# Mutating a minibinder against universal stress protein UspA

The target is the universal stress protein UspA from Methanomicrobia.

Target sequence: MTVALTGQEGKTLGFLLRGRLTEADYTEVLLPALDAAIDQHEEIRVLLQVKDFEGWTVGGAWEDLTNWPKWRQIERMAVVTDESWDTVMTWMMKVFAGLTDMDLQFFREERLAEAWDWLHRPEA

Starting minibinder: SKKKEQEIINKLTIILIAEIFEEDLPEGVKEARKNGKSEKFIQVAIDYVKSAVAIAEVAKEELKNQ

This is the structural model for those sequences.
Amino acid sequence: MTVALTGQEGKTLGFLLRGRLTEADYTEVLLPALDAAIDQHEEIRVLLQVKDFEGWTVGGAWEDLTNWPKWRQIERMAVVTDESWDTVMTWMMKVFAGLTDMDLQFFREERLAEAWDWLHRPEA
Amino acid sequence: SKKKEQEIINKLTIILIAEIFEEDLPEGVKEARKNGKSEKFIQVAIDYVKSAVAIAEVAKEELKNQ
Repeated sequence: MTVALTGQEGKTLGFLLRGRLTEADYTEVLLPALDAAIDQHEEIRVLLQVKDFEGWTVGGAWEDLTNWPKWRQIERMAVVTDESWDTVMTWMMKVFAGLTDMDLQFFREERLAEAWDWLHRPEA
Repeated sequence: SKKKEQEIINKLTIILIAEIFEEDLPEGVKEARKNGKSEKFIQVAIDYVKSAVAIAEVAKEELKNQ
């Protein structure tokens, strides 16, 4: 298992991603949790804790790209990374965030609590 | 029809996303290599963009056949 829901409070969801994202990770874990939260809230916030990230399978990339309208519903995303995360992945996510209204922030794994605090702050 | 319009918009959006990633990828790769970053993660970005292009080609064909 490479994706697990680690927490949910109000409109904020937490996930742990480990290794390589597959089609099943999206269809069985990510999308059902996101769909339920979006149905209950107009916009949502996501904490994405990433360990040993290895990219996507073709099926995983397909699910990520074809579900584009759902990613627009994420108003804030905190990405909590270990040392496996690379600046090219940060570049890719910032390109994606630039196509949406998402507020994207990166935190080291030692700052996990800070990431949660940021996600729960009221809007300015 | 509103549902047909939404399906067309989604396909056009996928095509646009793929074009943006494909256009930006060479600079992203150049910057990563300049900074001494892992070829493994550069290949991840390349493979993701190839998938986006393939998905966009499917979307283009579906729009032609409507």

Every structure and every effect on binding described here comes from computational prediction, not from measurement.

## Step 1: I20L

When I20L is introduced, the complex is predicted to be weaker. The mutation swaps one hydrophobic isomer for another in the binder's first helix. Neither version has a reliable placement on the target, so contacts can't explain the difference. I20 stays.

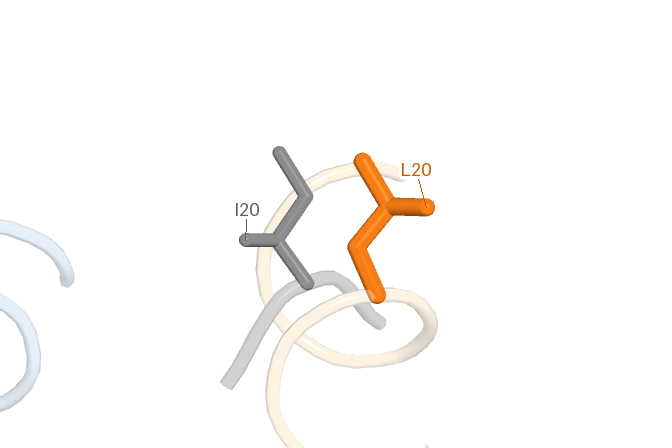
I20L with the old binder overlaid on the new pose, old side chain gray and new orange; target residues are blue in these close-ups, but none is near enough to draw here. Only one of the repeated predictions is pictured each time, with dashes for its possible hydrogen bonds; only those that persist from model to model count as bonds in the text.

## Step 2: A45T, S51R, V58A

A45T, S51R and V58A yield a binder expected to grip less firmly than the starting design. Together they add a branched polar group and a long positive side chain to the second helix, and trim a hydrophobic one. The docking remains uncertain, so none can be singled out. All are dropped.

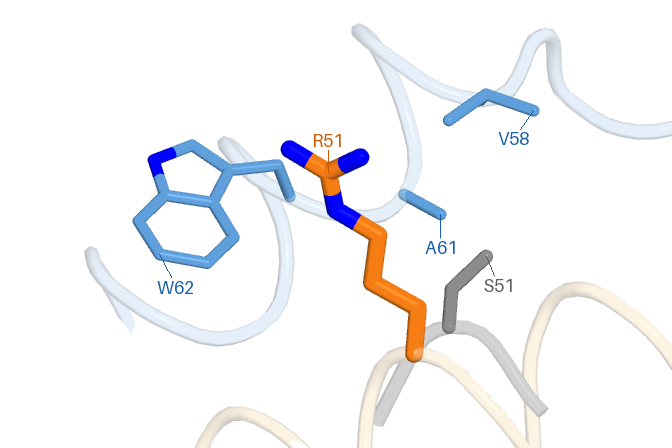
S51R near target residues V58, A61 and W62.

## Step 3: I55Y

With I55Y, predicted binding weakens. A large aromatic replaces an aliphatic side chain in the second helix, but there is still no trustworthy interface from which to read a cause. The starting sequence remains the best design so far.

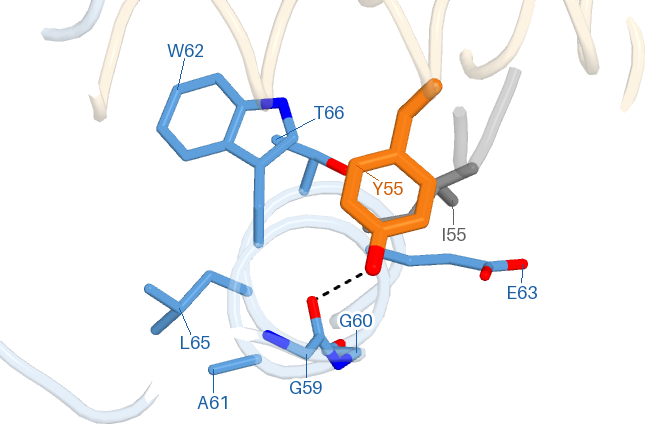
I55Y beside the target stretch G59 to E63, with L65 and T66.

## Step 4: G28V

Provided G28V is present, the binder's modelled hold tightens greatly. A well-defined pose appears, with the new valine in the first helix resting against the target's V88 and W91.

Glycine offers no side chain to bury and tends to destabilize helices. Valine plausibly helps on both fronts, supplying a compact hydrophobic surface and restricting the backbone. G28V is carried forward.

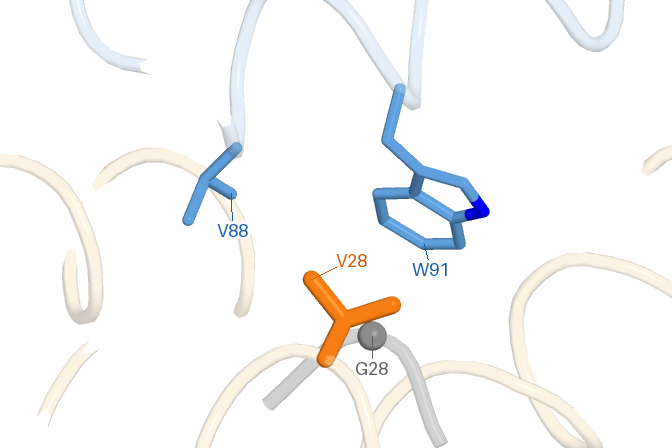
G28V with target residues V88 and W91.

## Step 5: F41Q

When F41Q is introduced, the predicted complex is tighter. In the second helix, phenylalanine lay against the target's F53, S84, D86 and M89. Glutamine instead hydrogen-bonds to the backbone of S84 and touches W85.

Nearby, binder N35 and K37 gain hydrogen bonds to target T87 and the E83 backbone, respectively, while binder V28, V44 and Y48 give up some packing. The likely lesson is that this target loop, with its exposed backbone, suits a hydrogen-bonding partner better than a greasy ring. Q41 is kept.

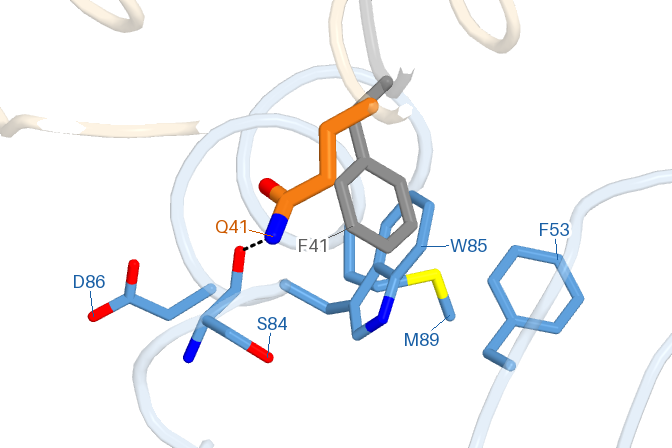
F41Q among target residues F53, S84, W85, D86 and M89.

## Step 6: N10D

N10D yields a binder predicted to grip about as firmly as the best design so far. Both side chains, early in the first helix, sit against the target's W68 and P69, and a hydrogen bond to its R72 becomes a salt bridge. That sounds like an upgrade, but the cost of stripping water from a charge may cancel the gain. N10 stays.

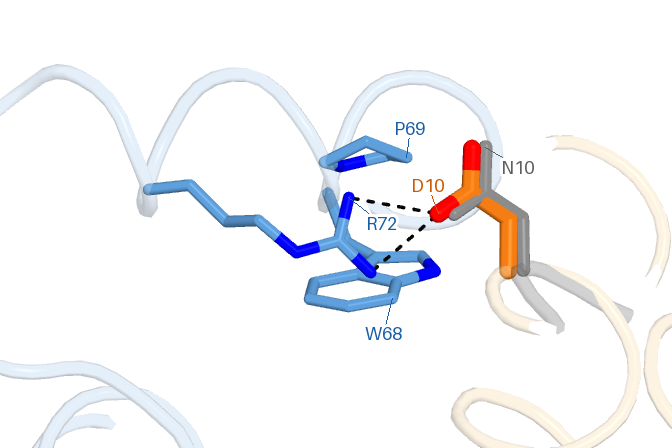
N10D with target residues W68, P69 and R72.

## Step 7: F21M, D24E, Q41N, I55V

With F21M, D24E, Q41N and I55V, predicted binding improves. Three largely preserve their contacts: binder M21 covers the target's W91, M92, V95 and F96, binder E24 still hydrogen-bonds to W91, and binder V55 still meets W62, L65 and T66.

The shorter N41 keeps the bond to the target's S84 backbone, adds one to D86, and trades contact with W85 for D86 and M89. Binder V28 and V44 regain packing, although the hydrogen bonds from N35 and K37 go. A closer fit at the loop is plausible, but the credit can't be divided. All four are carried forward.

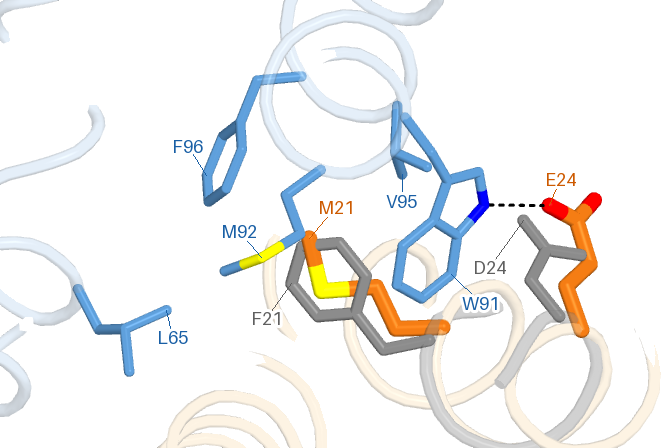
F21M and D24E facing target residues L65, W91, M92, V95 and F96.

## Step 8: N10D

Provided N10D is added to this newer design, the hold is expected to stay about the same. The binder retains a backbone hydrogen bond to target W68 and contact with P69, and the link to R72 again becomes a salt bridge. Amide and carboxylate seem to serve equally well, and N10 remains.

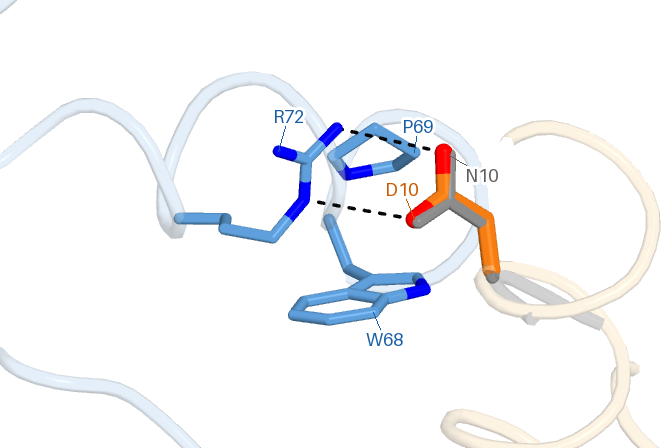
N10D in the updated binder, beside target W68, P69 and R72.

## Step 9: I14L, N41P, V44P

When I14L, N41P and V44P are introduced, the modelled complex is weaker. L14 touches target W68 just as isoleucine did. P41 loses the hydrogen bonds to target S84 and D86, and P44 loses target W56 and M89, keeping only G55.

Proline has no backbone NH for helical hydrogen bonding, so two of them may also distort the second helix. They are the likelier culprits, though neither is tested alone. The set is discarded.

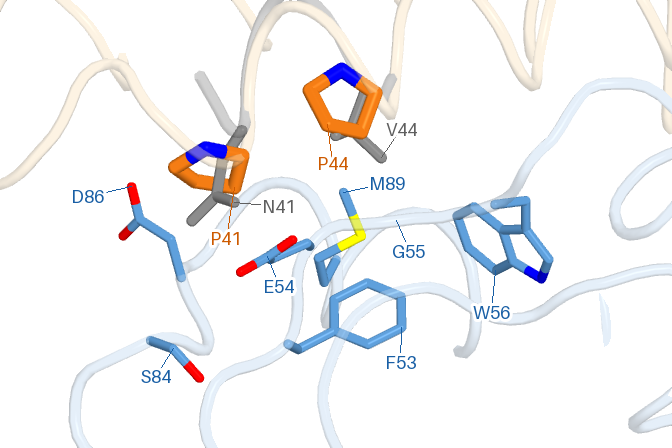
N41P and V44P near target F53 to W56, S84, D86 and M89.

## Step 10: I9L, E24Q, L25I, K40R

I9L, E24Q, L25I and K40R yield a binder whose computed grip is essentially unchanged. Q24 and I25 preserve the contacts with target W91, suggesting that position 24 needs no charge. L9 loses a marginal touch on target R72, while R40 turns a glancing contact with target E54 into a salt bridge.

Binder N35 and K37 recover their hydrogen bonds, but N41 loses its bond to target D86, and binder M21 and V28 shed some packing. Gains and losses seem to cancel, and nothing is kept.

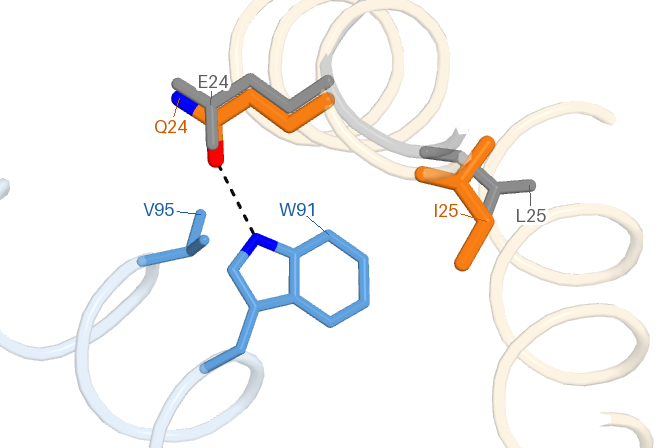
E24Q and L25I beside target W91 and V95.

## Step 11: E24Y

With E24Y, binding is predicted to weaken. Glutamate both lay against the target's W91 and hydrogen-bonded to it. Tyrosine only grazes that ring, and binder V49 loses contact with it too.

Aspartate, glutamate and glutamine all make this hydrogen bond, probably by accepting from the indole NH. Tyrosine's hydroxyl, at the end of a rigid ring, seems poorly placed for the job. E24 stays.

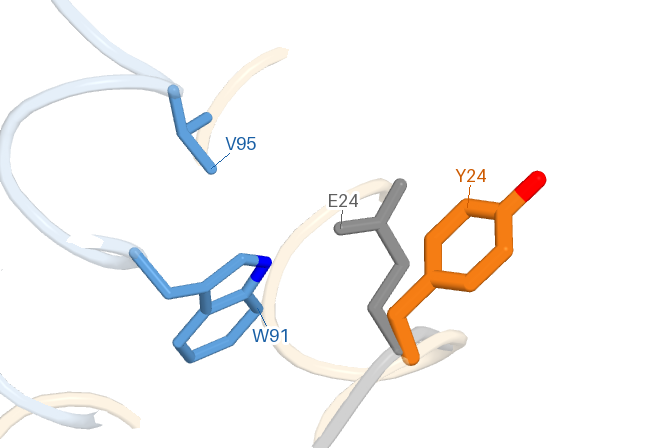
E24Y with target residues W91 and V95.

## Step 12: N10D, N41Q, I46K, V55I

Provided N10D, N41Q, I46K and V55I are present, the predicted hold loosens. D10 forms its salt bridge to target R72. Q41 keeps the bond to the target's S84 backbone but loses the D86 hydrogen bond and M89 contact. I55 meets the same residues as valine, although binder V58 loses target W62.

Position 46 has no lasting target contact either way, so any effect there is probably indirect. Since N10D alone was neutral, suspicion falls on the other three. None of the four is adopted.

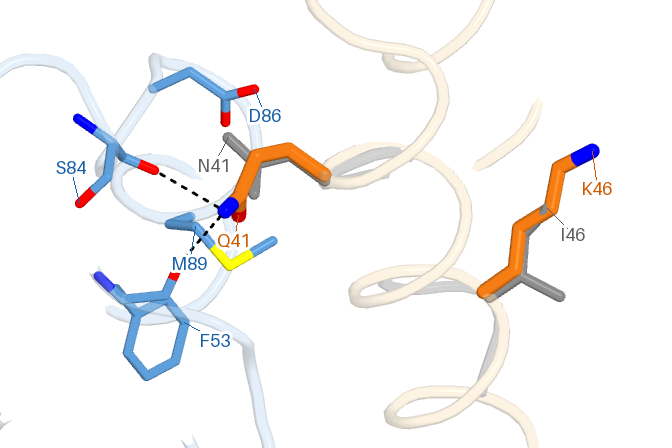
N41Q and I46K, with target F53, S84, D86 and M89.

## Step 13: K37L, Y48N, A54Y, V55M

When K37L, Y48N, A54Y and V55M are introduced, the predicted complex is far weaker. Y48 reached from the second helix to the target's W56, A61, D64, L65, M92 and F96, hydrogen-bonding to D64. The small N48 reaches only W56, bonding to its backbone.

M55 exchanges target L65 and T66 for E63, Y54 finds no steady partner, and L37 in the binder's loop picks up target W85. The pose shifts, and the first helix loses contacts with target W68 and F96. Removing the ring at 48 is a plausible main cause, but it is not isolated. All are rejected.

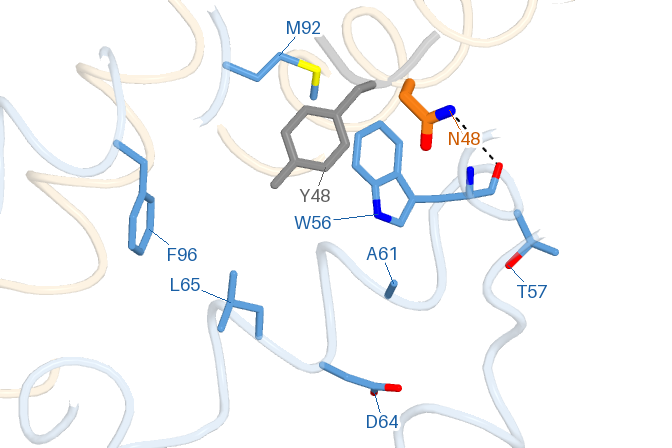
Y48N among target W56, T57, A61, D64, L65, M92 and F96.

## Step 14: N10D, K37A, A59L

N10D, K37A and A59L yield a binder predicted to grip more firmly than the best design so far. D10 forms the salt bridge with target R72, hydrogen-bonds to W68 and lies against both W68 and P69. A37, like the lysine before it, hardly reaches the target, and position 59 makes no steady contact before or after.

Elsewhere, binder Q6 gains target R72 and binder A45 gains target V88 and M92, while binder V28 loses V88. N10D was neutral alone, so the benefit may come from the combination subtly reseating the helices. All three are carried forward.

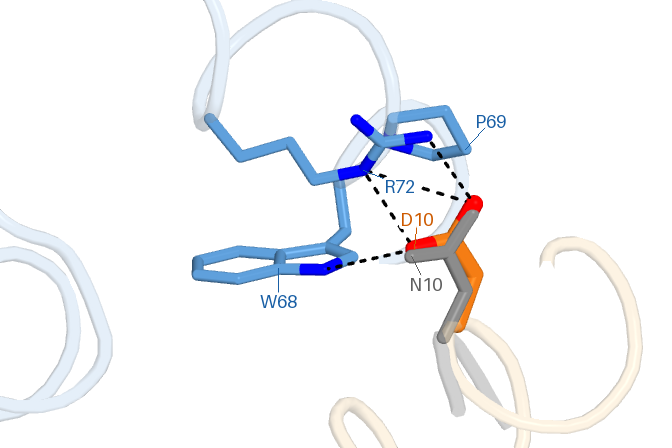
N10D against target residues W68, P69 and R72.

## Step 15: D10L

With D10L, predicted binding weakens sharply. Leucine still touches the target's W68, P69 and R72, but the hydrogen bond and salt bridge vanish, and binder Q6 loses R72 as well. Given that asparagine and aspartate both work, this spot appears to need a polar partner for the arginine, whether charged or not. D10 stays.

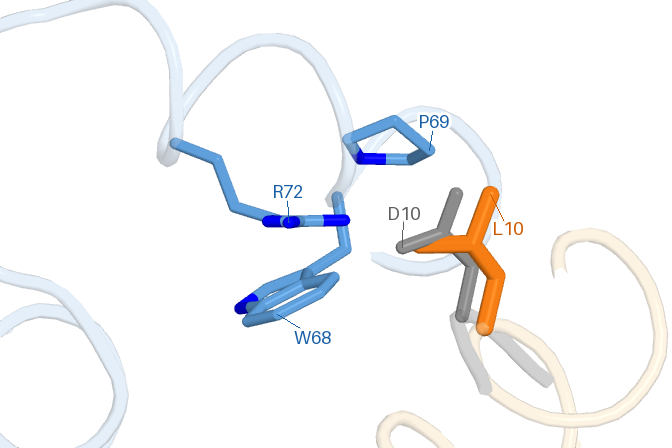
D10L beside target W68, P69 and R72.

## Step 16: I14M, I17N, M21K, L25M

Provided I14M, I17N, M21K and L25M are present, the modelled hold loosens greatly. I17 had covered the target's W68, F96 and L99, whereas N17 only brushes L99. K21 abandons the target patch of W91, M92, V95 and F96, and M25 scarcely reaches W91. M14 extends from target W68 to P69 and R72, while binder D10 loses W68.

Burying an amide and a charge against hydrophobic side chains is costly, so positions 17 and 21 are the natural suspects. The set is dropped.

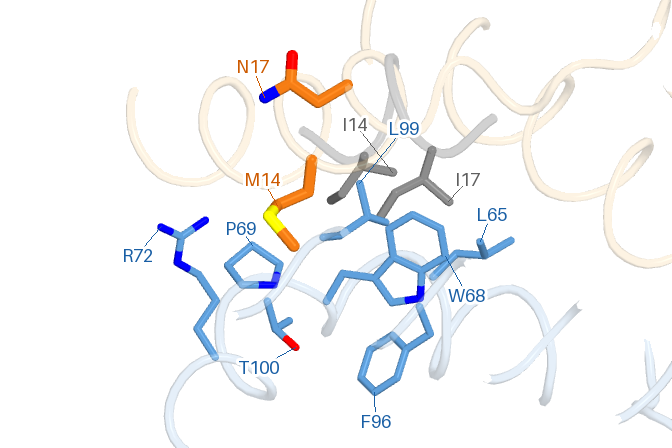
I14M and I17N near target L65, W68, P69, R72, F96, L99 and T100.

## Step 17: V28F, N41E, S51K, A54H

When V28F, N41E, S51K and A54H are introduced, the complex is predicted to be far weaker. No dependable pose remains, so explanations are guesses. E41 could repel target D86, with which asparagine hydrogen-bonded. F28 may be too bulky beside target W91, and K51 and H54 enlarge small residues that skimmed target W62. None is kept.

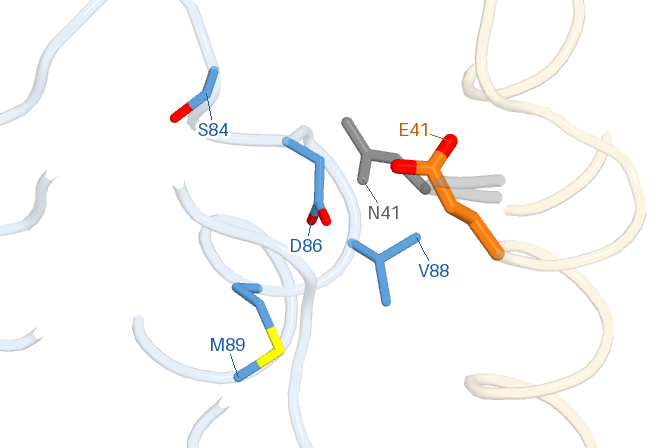
N41E with target S84, D86, V88 and M89.

## Step 18: Y48H

Y48H yields a binder expected to grip about as firmly as the best design so far. Histidine keeps the hydrogen bond to target D64 and all of tyrosine's other partners except F96, while binder L16 gains target L99. A smaller ring that can still hydrogen-bond apparently suffices. Y48 is retained.

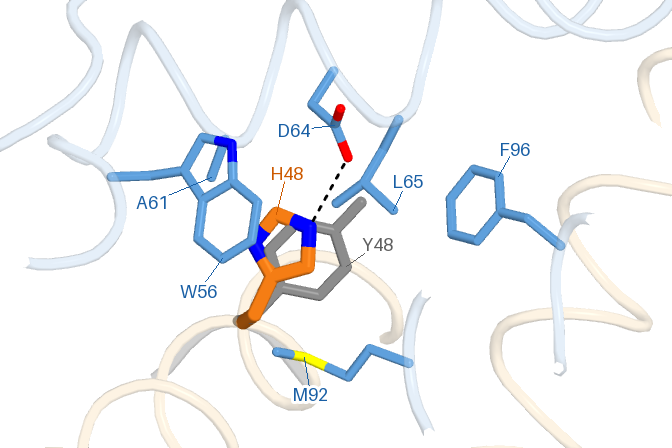
Y48H among target W56, A61, D64, L65, M92 and F96.

## The final design

The best design overall comes from step 14 and carries N10D, F21M, D24E, G28V, K37A, F41N, I55V and A59L. Its interface is confidently modelled, and its predicted binding is far better than the start's.

Final sequence: SKKKEQEIIDKLTIILIAEIMEEELPEVVKEARKNGASEKNIQVAIDYVKSAVAVAEVLKEELKNQ

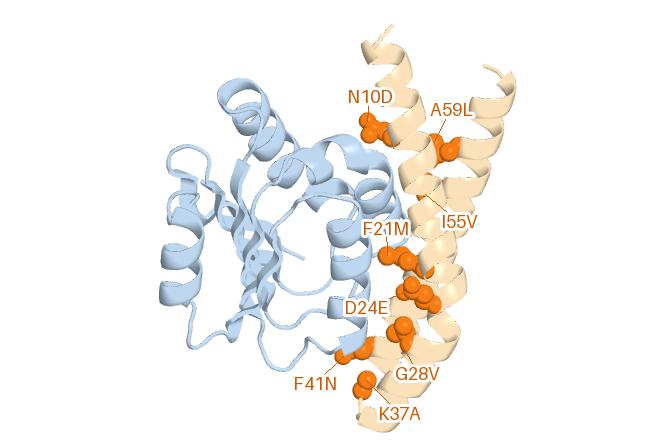
The final complex, target pale blue and binder pale orange, with side chains that differ from the start as orange spheres.

## What this target wants from a binder

The predictions favor two helices covering a hydrophobic, tryptophan-rich surface. On the first, binder I14, I17, M21, L25 and V28 supply nonpolar side chains for target W68, W91, M92, V95, F96 and L99. Valine in place of glycine at 28 is the most clearly beneficial single mutation. On the second, position 48 favors a ring, tyrosine or histidine, that hydrogen-bonds to target D64, flanked by compact hydrophobic residues at 44 and 55.

Around that core, the predictions favor well-placed polar groups: aspartate or asparagine at binder position 10 for target R72, a carboxylate or amide at 24 for target W91, and an amide at 41, probably best as asparagine, for the target's S84 to D86 loop. Salt bridges bring no automatic gain.

The clearest things to avoid are leucine at 10 and tyrosine at 24. With less certainty, since they come from combined mutations, the predictions also disfavor polar residues at 17 and 21, prolines in the second helix, losing the ring at 48, an acid at 41, and extra bulk at 28, 51 and 54.